# An antibody Fv against an archaeal heavy-metal-associated domain

A glutamate on an exposed helix sits at the centre of this site, with a pair of isoleucines to one side and more acidic residues close by. The target is a heavy-metal-associated domain-containing protein from Archaea, and the binder is an antibody Fv. All structures and binding outcomes here are computed rather than measured.

Target sequence: MKNVILKVEGMHCKSCEIILKEELENISGVVNVIPNHKKDIIELNFNGSNETLNVVRALIIKEGYKI

Starting Fv: VH: QVQLVQSGAEVKKPGSSVKVSCKASGYTFTHYSINWVRQAPGQGLEWMGRVSVYSGNIDYAEKFKKRVTITADKSTSTAYMELSSLRSEDTAVYYCARRHYDYNGFAYWGQGTLVTVSS VL: EIVLTQSPDFQSVTPKEKVTITCSANSAIFYLYWYQQKPDQSPKLWVHGTSNLASGVPSRFSGSGSGTDFTLTINSLEAEDAATYYCHHKYGNNWTFGGGTKVEIK

Co-folded model of the target and the binder:
Amino acid sequence: MKNVILKVEGMHCKSCEIILKEELENISGVVNVIPNHKKDIIELNFNGSNETLNVVRALIIKEGYKI
Amino acid sequence: QVQLVQSGAEVKKPGSSVKVSCKASGYTFTHYSINWVRQAPGQGLEWMGRVSVYSGNIDYAEKFKKRVTITADKSTSTAYMELSSLRSEDTAVYYCARRHYDYNGFAYWGQGTLVTVSS
Amino acid sequence: EIVLTQSPDFQSVTPKEKVTITCSANSAIFYLYWYQQKPDQSPKLWVHGTSNLASGVPSRFSGSGSGTDFTLTINSLEAEDAATYYCHHKYGNNWTFGGGTKVEIK
Repeated sequence: MKNVILKVEGMHCKSCEIILKEELENISGVVNVIPNHKKDIIELNFNGSNETLNVVRALIIKEGYKI
Repeated sequence: QVQLVQSGAEVKKPGSSVKVSCKASGYTFTHYSINWVRQAPGQGLEWMGRVSVYSGNIDYAEKFKKRVTITADKSTSTAYMELSSLRSEDTAVYYCARRHYDYNGFAYWGQGTLVTVSS
Repeated sequence: EIVLTQSPDFQSVTPKEKVTITCSANSAIFYLYWYQQKPDQSPKLWVHGTSNLASGVPSRFSGSGSGTDFTLTINSLEAEDAATYYCHHKYGNNWTFGGGTKVEIK
């Protein structure tokens, strides 16, 4: 299990955090997601694989945020 | 208050299908997934799958993947679970559940729907 | 695949005595959850994040553990605590439950 902090720009409200947390936590290999729109970060606990991290990044980009 | 209200108990014959509903209230329906969990009499809890209401993505537990269909209707704030080709071992209480934002555990459960499959 | 093994399957315990329930994972996990379920009722989230009591849970309950070994403890059993307790873990998009531990009043 690994913990990383991702810089994620474009989250502007709590609703953004709620949706993103729910969607990211549904990804295989993701354990927990802690978004913070005021700091432009997402804390991610996951299985540590590059494949899982790539899926996480792709979803964040798909939702219109900048990594 | 978050509420999940399920459809009533059903008695089914082997080989048929059942569709259980779960009506959500007290929160923005598109913000959270609805998960389905079943419990056979005297047995433990078994996750069946989930629908992400926001994206429409659906994940199934491998055991149920070929026989379960999970859907959501945003206009009625209702999720559905349909299980086909019913067998006697599918006799169980079927629950819908939602995660708590901070705790991540299933803090909100429907009342359960007993499905009895008998010949 | 994470497998959660609970022990014991069943306990009959005299009121006011200590109850210890264990949950063992087949590999190290990050978070463990506990649920309480009484007959004919939905499960209730009881402990989250391994050791944090859910709202309304009496302080006689405690959760502990790390890695592969986790414990739910009732330090002085009350009649209302007679229930089945399940451990739970999320790994990837799969949510896994332990087999349950039934606690009865002797």

Numbering runs sequentially along each chain. The central glutamate, target E22, hydrogen-bonds to heavy-chain S33, while heavy-chain R99 forms salt bridges with it and with target E25. Other heavy-chain residues cover the isoleucines, target I18 and I19. The light chain lies over the end of the helix and the strand beyond it.

## The helix face and its C-terminal end

Step 1 makes heavy-chain Y54→H and Y101→V, and the verdict is much weaker predicted binding. In CDR-H2, histidine keeps the tyrosine's packing on target I19 and E23 and its hydrogen bond to E63. In CDR-H3, Y101 lies across target K14, I18 and K21, whereas valine reaches only I18.

Heavy-chain R99 also loses its salt bridge to target E25, though heavy-chain D102 gains one to K14. A broad ring suits the long hydrocarbon stems of lysines, so its loss is a plausible cause, but this step does not separate the swaps. The start remains the running best.

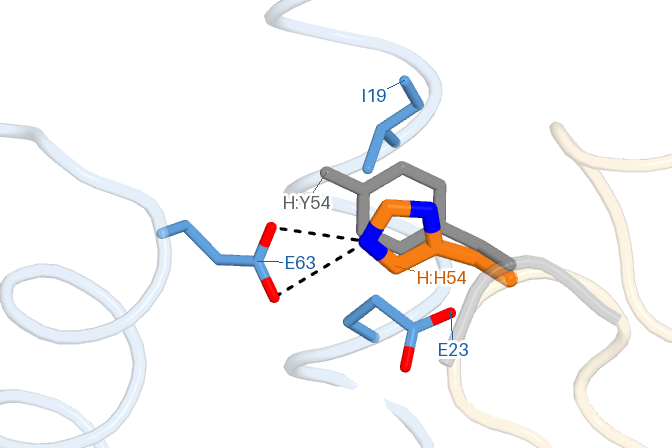
Heavy-chain Y54→H beside target I19, E23 and E63, with the old side chain gray, the new one orange and target residues blue. Dashes in these pictures mark polar contacts in a single prediction; some don't hold up in repeat predictions, and the text doesn't count them.

Step 2 combines heavy-chain S52→H with light-chain Y91→Q. Predicted binding afterwards is about unchanged. In CDR-H2, the serine's hydrogen bond to target E23 gives way to histidine packing on E22 and E23, and neighbouring heavy-chain Y54 and S55 lose hydrogen bonds too. In CDR-L3, glutamine gives up the tyrosine's contact with target M1 and only grazes S28. The new packing may offset these losses, and neither swap is kept.

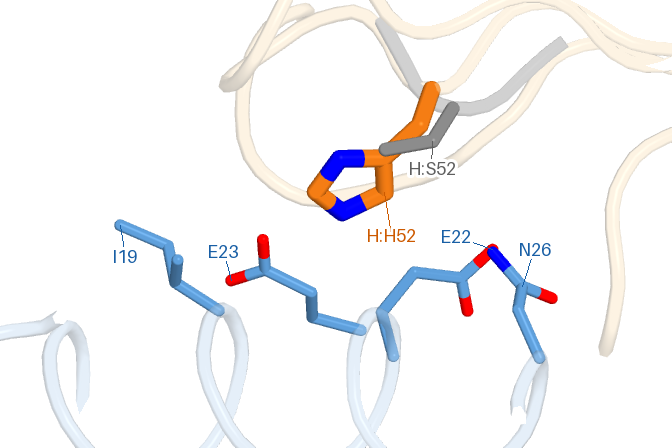
Heavy-chain S52→H near target I19, E22, E23 and N26.

Step 3 pairs heavy-chain S52→H with light-chain Y91→L, which is predicted to destabilize the complex. This time histidine leaves target E23 to pack on and hydrogen-bond with N26, while leucine rests on target G29 instead of M1. Heavy-chain Y54 and S55 again lose their hydrogen bonds, and light-chain K90 loses its bond to the target E25 backbone.

Only light-chain position 91 differs from step 2, so alongside this histidine, leucine fares worse than glutamine, perhaps by shifting how CDR-L3 sits. The pair is dropped.

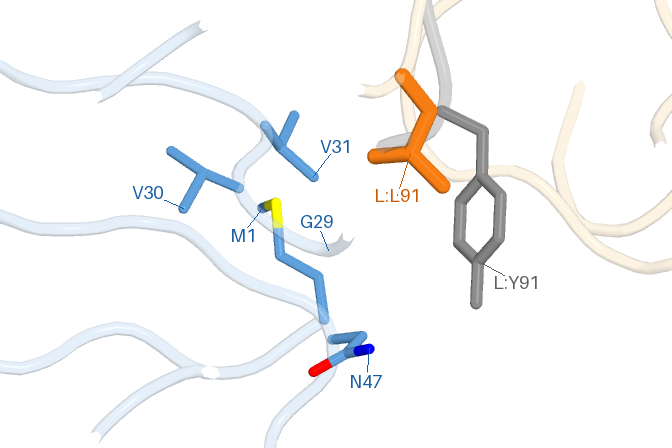
Light-chain Y91→L near target M1, G29, V30, V31 and N47.

Step 4 is light-chain N93→A, following which the complex shows improved predicted binding. The asparagine in CDR-L3 hardly reaches target N26 at the end of the helix. Alanine packs against N26, and the two backbones form a hydrogen bond. Light-chain Y91 gains contact with target S28, while heavy-chain S33 lets go of N26.

The smaller side chain probably allows the loop to come close enough for main-chain pairing. This design becomes the running best.

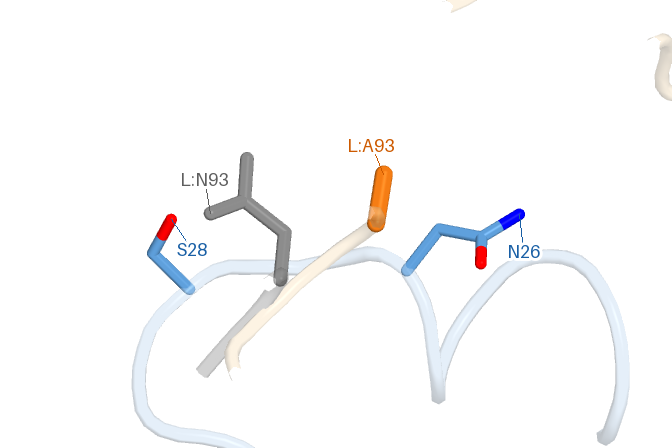
Light-chain N93→A beside target N26 and S28.

## The heavy-chain loops over I18 and I19

For heavy-chain H31→D with S55→F in step 5, predicted binding holds roughly steady. In CDR-H1, aspartate keeps the histidine's hydrogen bond to target S15 and its packing on S15 and I18, but does not reach I19. In CDR-H2, phenylalanine trades the serine's hydrogen bond to target E23 for packing on I19, E23 and E63.

Heavy-chain R50 and N57 pick up polar contacts with E23, which may compensate for that lost bond. The running best stays as it is.

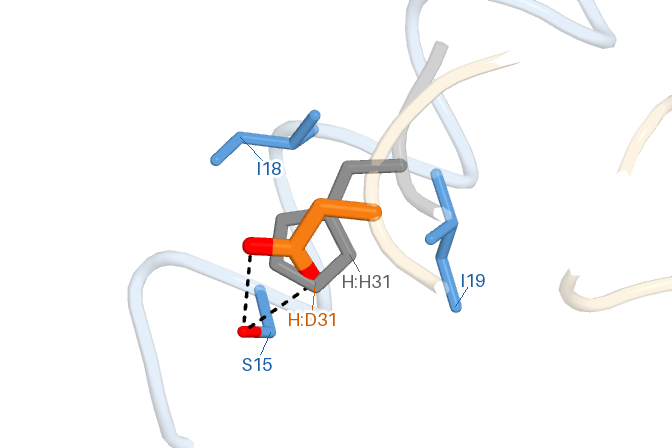
Heavy-chain H31→D, made together with S55→F, near target S15, I18 and I19.

Step 6 makes heavy-chain H31→D and I58→T, and the verdict is improved predicted binding. Aspartate again holds target S15 and I18 and releases I19. Position 58 in CDR-H2 has no lasting target contact as either isoleucine or threonine. Light-chain K90 gains a hydrogen bond to target N26, while heavy-chain S52 and S55 lose theirs to E23.

These contacts do not readily explain the gain, and neither swap is tested alone. Both are carried forward in the new running best.

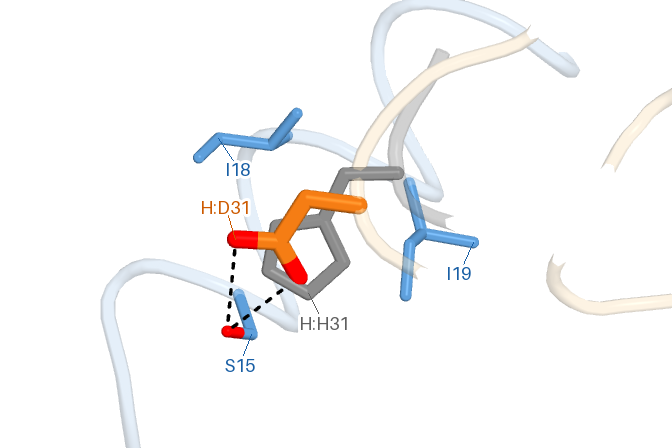
Heavy-chain H31→D, made together with I58→T, near target S15, I18 and I19.

Step 7 is heavy-chain Y54→H alone, and predicted binding afterwards is essentially unchanged. Either ring packs on target I19, so the tyrosine hydroxyl appears dispensable here. This points towards Y101→V as the costly swap in step 1, although the background has since changed. Tyrosine stays.

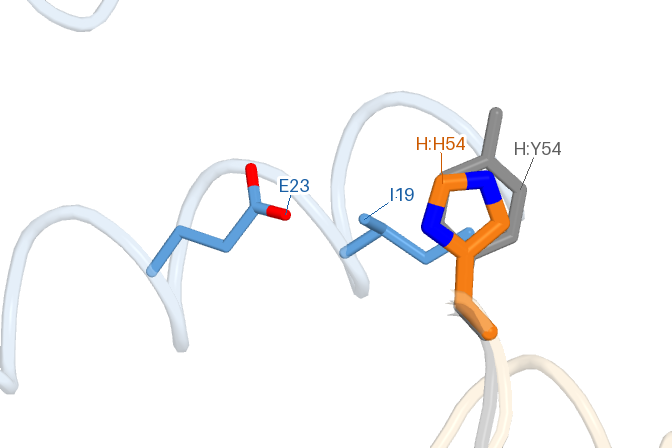
Heavy-chain Y54→H beside target I19 and E23.

Step 8, heavy-chain H100→Q, leaves the predicted stability of the complex about the same. Neither side chain at this CDR-H3 position makes a steady contact with the target. Next door, heavy-chain R99 loses its salt bridge to target E22 and lies near the like-charged K21, while heavy-chain R50 gains a salt bridge to E23. One charge pair may be standing in for the other. The swap is not kept.

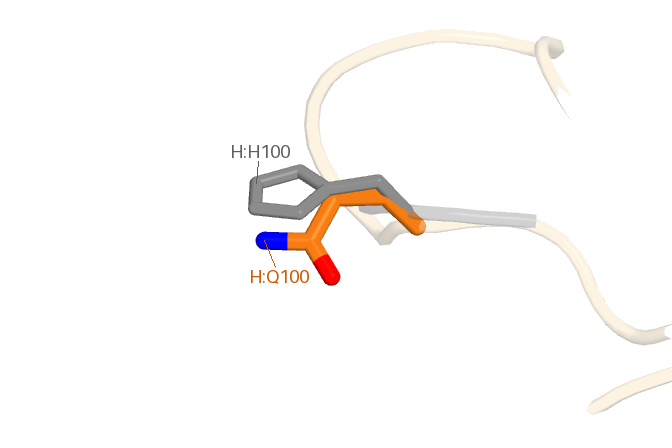
Heavy-chain H100→Q, with no target residue close enough to draw.

Following heavy-chain Y32→L in step 9, the complex shows little change in predicted binding. Leucine keeps this CDR-H1 position packed on target I18 and also touches E22. The arginines rearrange as in step 8, and heavy-chain Y101 slips off target K21. An aliphatic side chain seems to cover I18 about as well as a ring does, and the running best retains tyrosine.

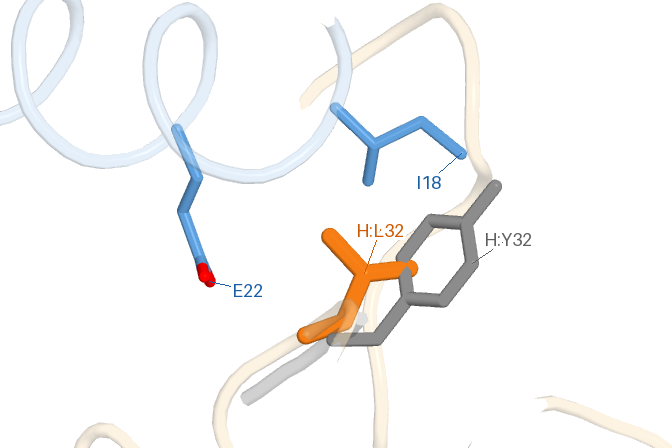
Heavy-chain Y32→L beside target I18 and E22.

## CDR-H1 and the loops around it

For heavy-chain Y32→P with light-chain A93→Y in step 10, predicted binding is far lower. The variant cannot be placed on the target with confidence, so its contacts are unknown. Proline may distort CDR-H1 where tyrosine covers target I18, and a bulky ring may crowd the close approach that alanine makes to target N26. Either could be responsible, and both are discarded.

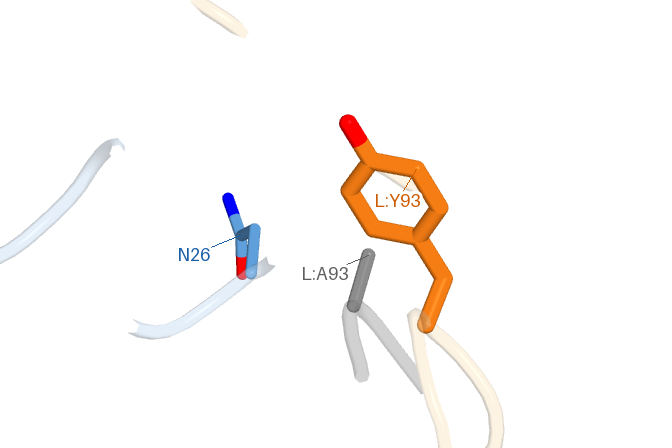
Light-chain A93→Y with target N26.

Step 11 makes heavy-chain Y32→D and Y54→T, and the verdict is greatly reduced predicted binding. Aspartate gives up the packing on target I18 and brings a negative charge close to E22. Threonine still packs on target I19, as tyrosine does. Heavy-chain D31 loses target S15, and heavy-chain R99 loses its salt bridge to E22, although new hydrogen bonds form elsewhere.

Charge repulsion and the lost hydrophobic contact are likely causes, but the swaps are not separated. Neither is kept.

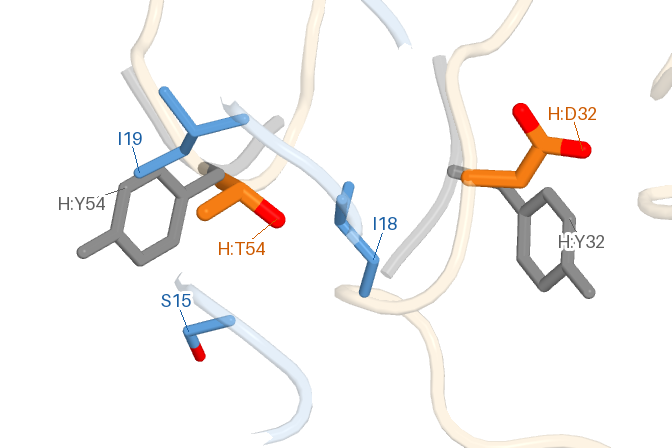
Heavy-chain Y54→T and Y32→D near target S15, I18 and I19, with the old binder laid onto the new pose.

Step 12 is heavy-chain D31→F, after which predicted binding drops sharply. Phenylalanine packs on target S15 and I18 and adds I19, but it cannot make the aspartate's side-chain hydrogen bond to S15. Histidine reaches the same residues and can form that bond, which suggests that polarity matters more here than extra hydrophobic contact. Aspartate stays.

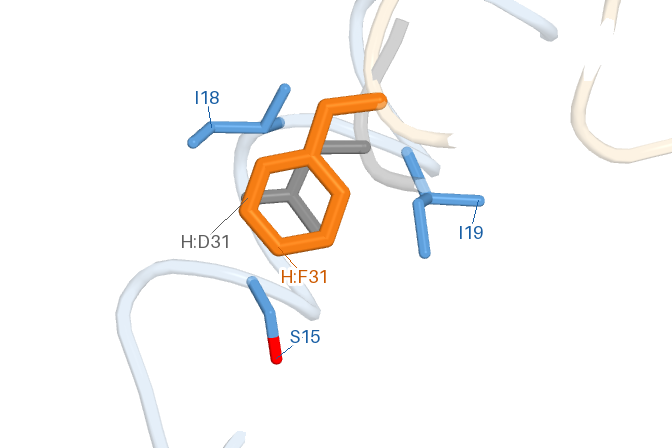
Heavy-chain D31→F beside target S15, I18 and I19.

Step 13, heavy-chain S33→D with Y101→T, is predicted to destabilize the complex severely. No reliable binding arrangement emerges, so any explanation rests on the old contacts. S33 in CDR-H1 hydrogen-bonds to target E22 through both backbone and side chain, and an aspartate there would face a like charge. Threonine, like valine, is probably too short to span target K14, I18 and K21. The two effects cannot be told apart, and the running best stands.

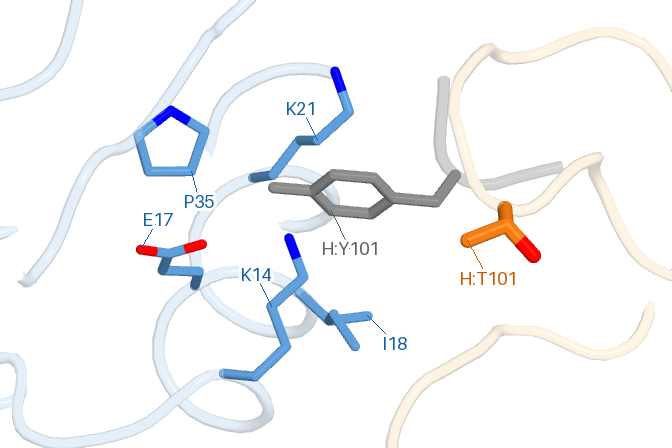
Heavy-chain Y101→T near target K14, E17, I18, K21 and P35, with the variant laid onto the earlier design's pose.

Following heavy-chain T30→S and Y32→R in step 14, the complex shows badly impaired predicted binding. Position 30 only brushes target I19 with either side chain, and arginine still packs on target I18. However, heavy-chain Y101 loses both target K14 and K21, and heavy-chain R99 leaves its salt bridge with E22 and lies near K21.

The R99 shift is tolerated in steps 8 and 9, so added positive charge near the lysines and the wider loss of Y101 packing are better suspects. Arginine is not tested alone, and both swaps are dropped.

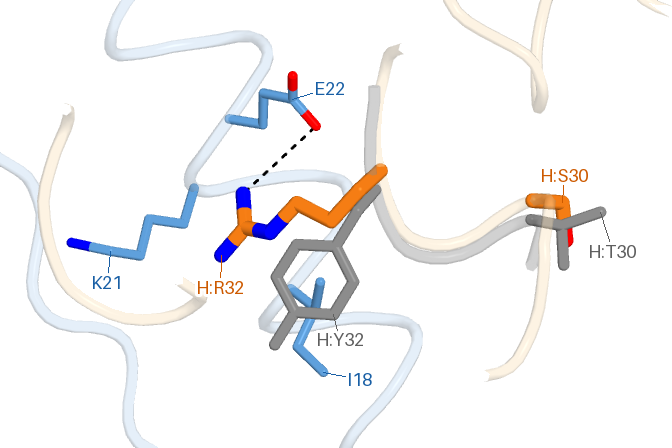
Heavy-chain Y32→R and T30→S, with target I18, K21 and E22.

## The CDR-H2 tip at I19

For heavy-chain Y54→I in step 15, predicted binding is about level. Isoleucine packs on target I19 in place of tyrosine, and light-chain Y31 gains a hydrogen bond to the target V31 backbone. This contact apparently does not need an aromatic ring. The running best is unchanged.

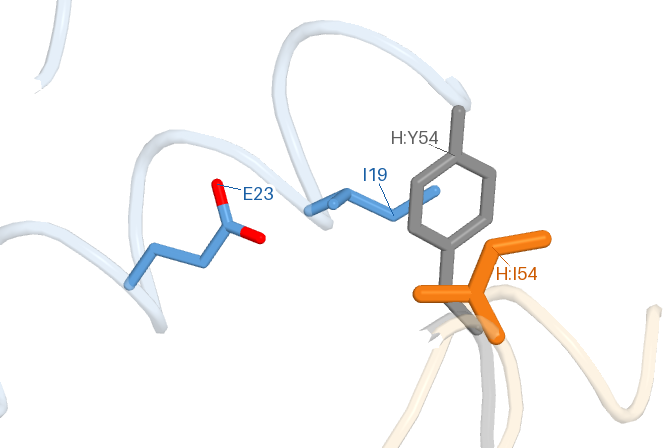
Heavy-chain Y54→I beside target I19 and E23.

## The whole interface

The best design overall comes from step 6 and carries heavy-chain H31→D and I58→T with light-chain N93→A. It is predicted to bind better than the start, and its interface is modelled with confidence.

Final Fv: VH: QVQLVQSGAEVKKPGSSVKVSCKASGYTFTDYSINWVRQAPGQGLEWMGRVSVYSGNTDYAEKFKKRVTITADKSTSTAYMELSSLRSEDTAVYYCARRHYDYNGFAYWGQGTLVTVSS VL: EIVLTQSPDFQSVTPKEKVTITCSANSAIFYLYWYQQKPDQSPKLWVHGTSNLASGVPSRFSGSGSGTDFTLTINSLEAEDAATYYCHHKYGANWTFGGGTKVEIK

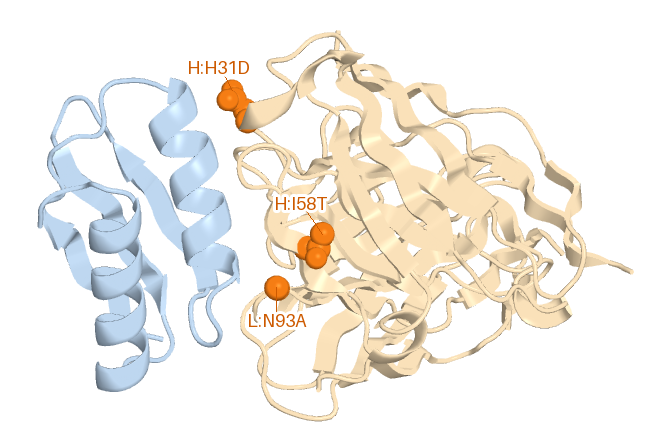
The final complex, with the target pale blue, the binder pale orange and side chains that differ from the start as orange spheres.

The predictions favor a polar hydrogen-bonding residue at heavy-chain 31, facing target S15, and a small one at light-chain 93, where alanine meets the N26 backbone. Over target I18, they favor an uncharged, bulky side chain at heavy-chain 32, either tyrosine or leucine. Heavy-chain 54 is more permissive, with tyrosine, histidine and isoleucine all covering I19.

They also favor keeping heavy-chain Y101 across target K14, I18 and K21, and heavy-chain S33 against E22, although that evidence comes from paired swaps. Heavy-chain R99 complements target E22 and E25, but its salt bridge to E22 can be lost at little predicted cost when heavy-chain R50 pairs with E23.

The clearest thing to avoid is phenylalanine at heavy-chain 31. With less certainty, the predictions also disfavor charge or proline at heavy-chain 32, an acid at heavy-chain 33, a short side chain at heavy-chain 101, leucine at light-chain 91 and a large ring at light-chain 93.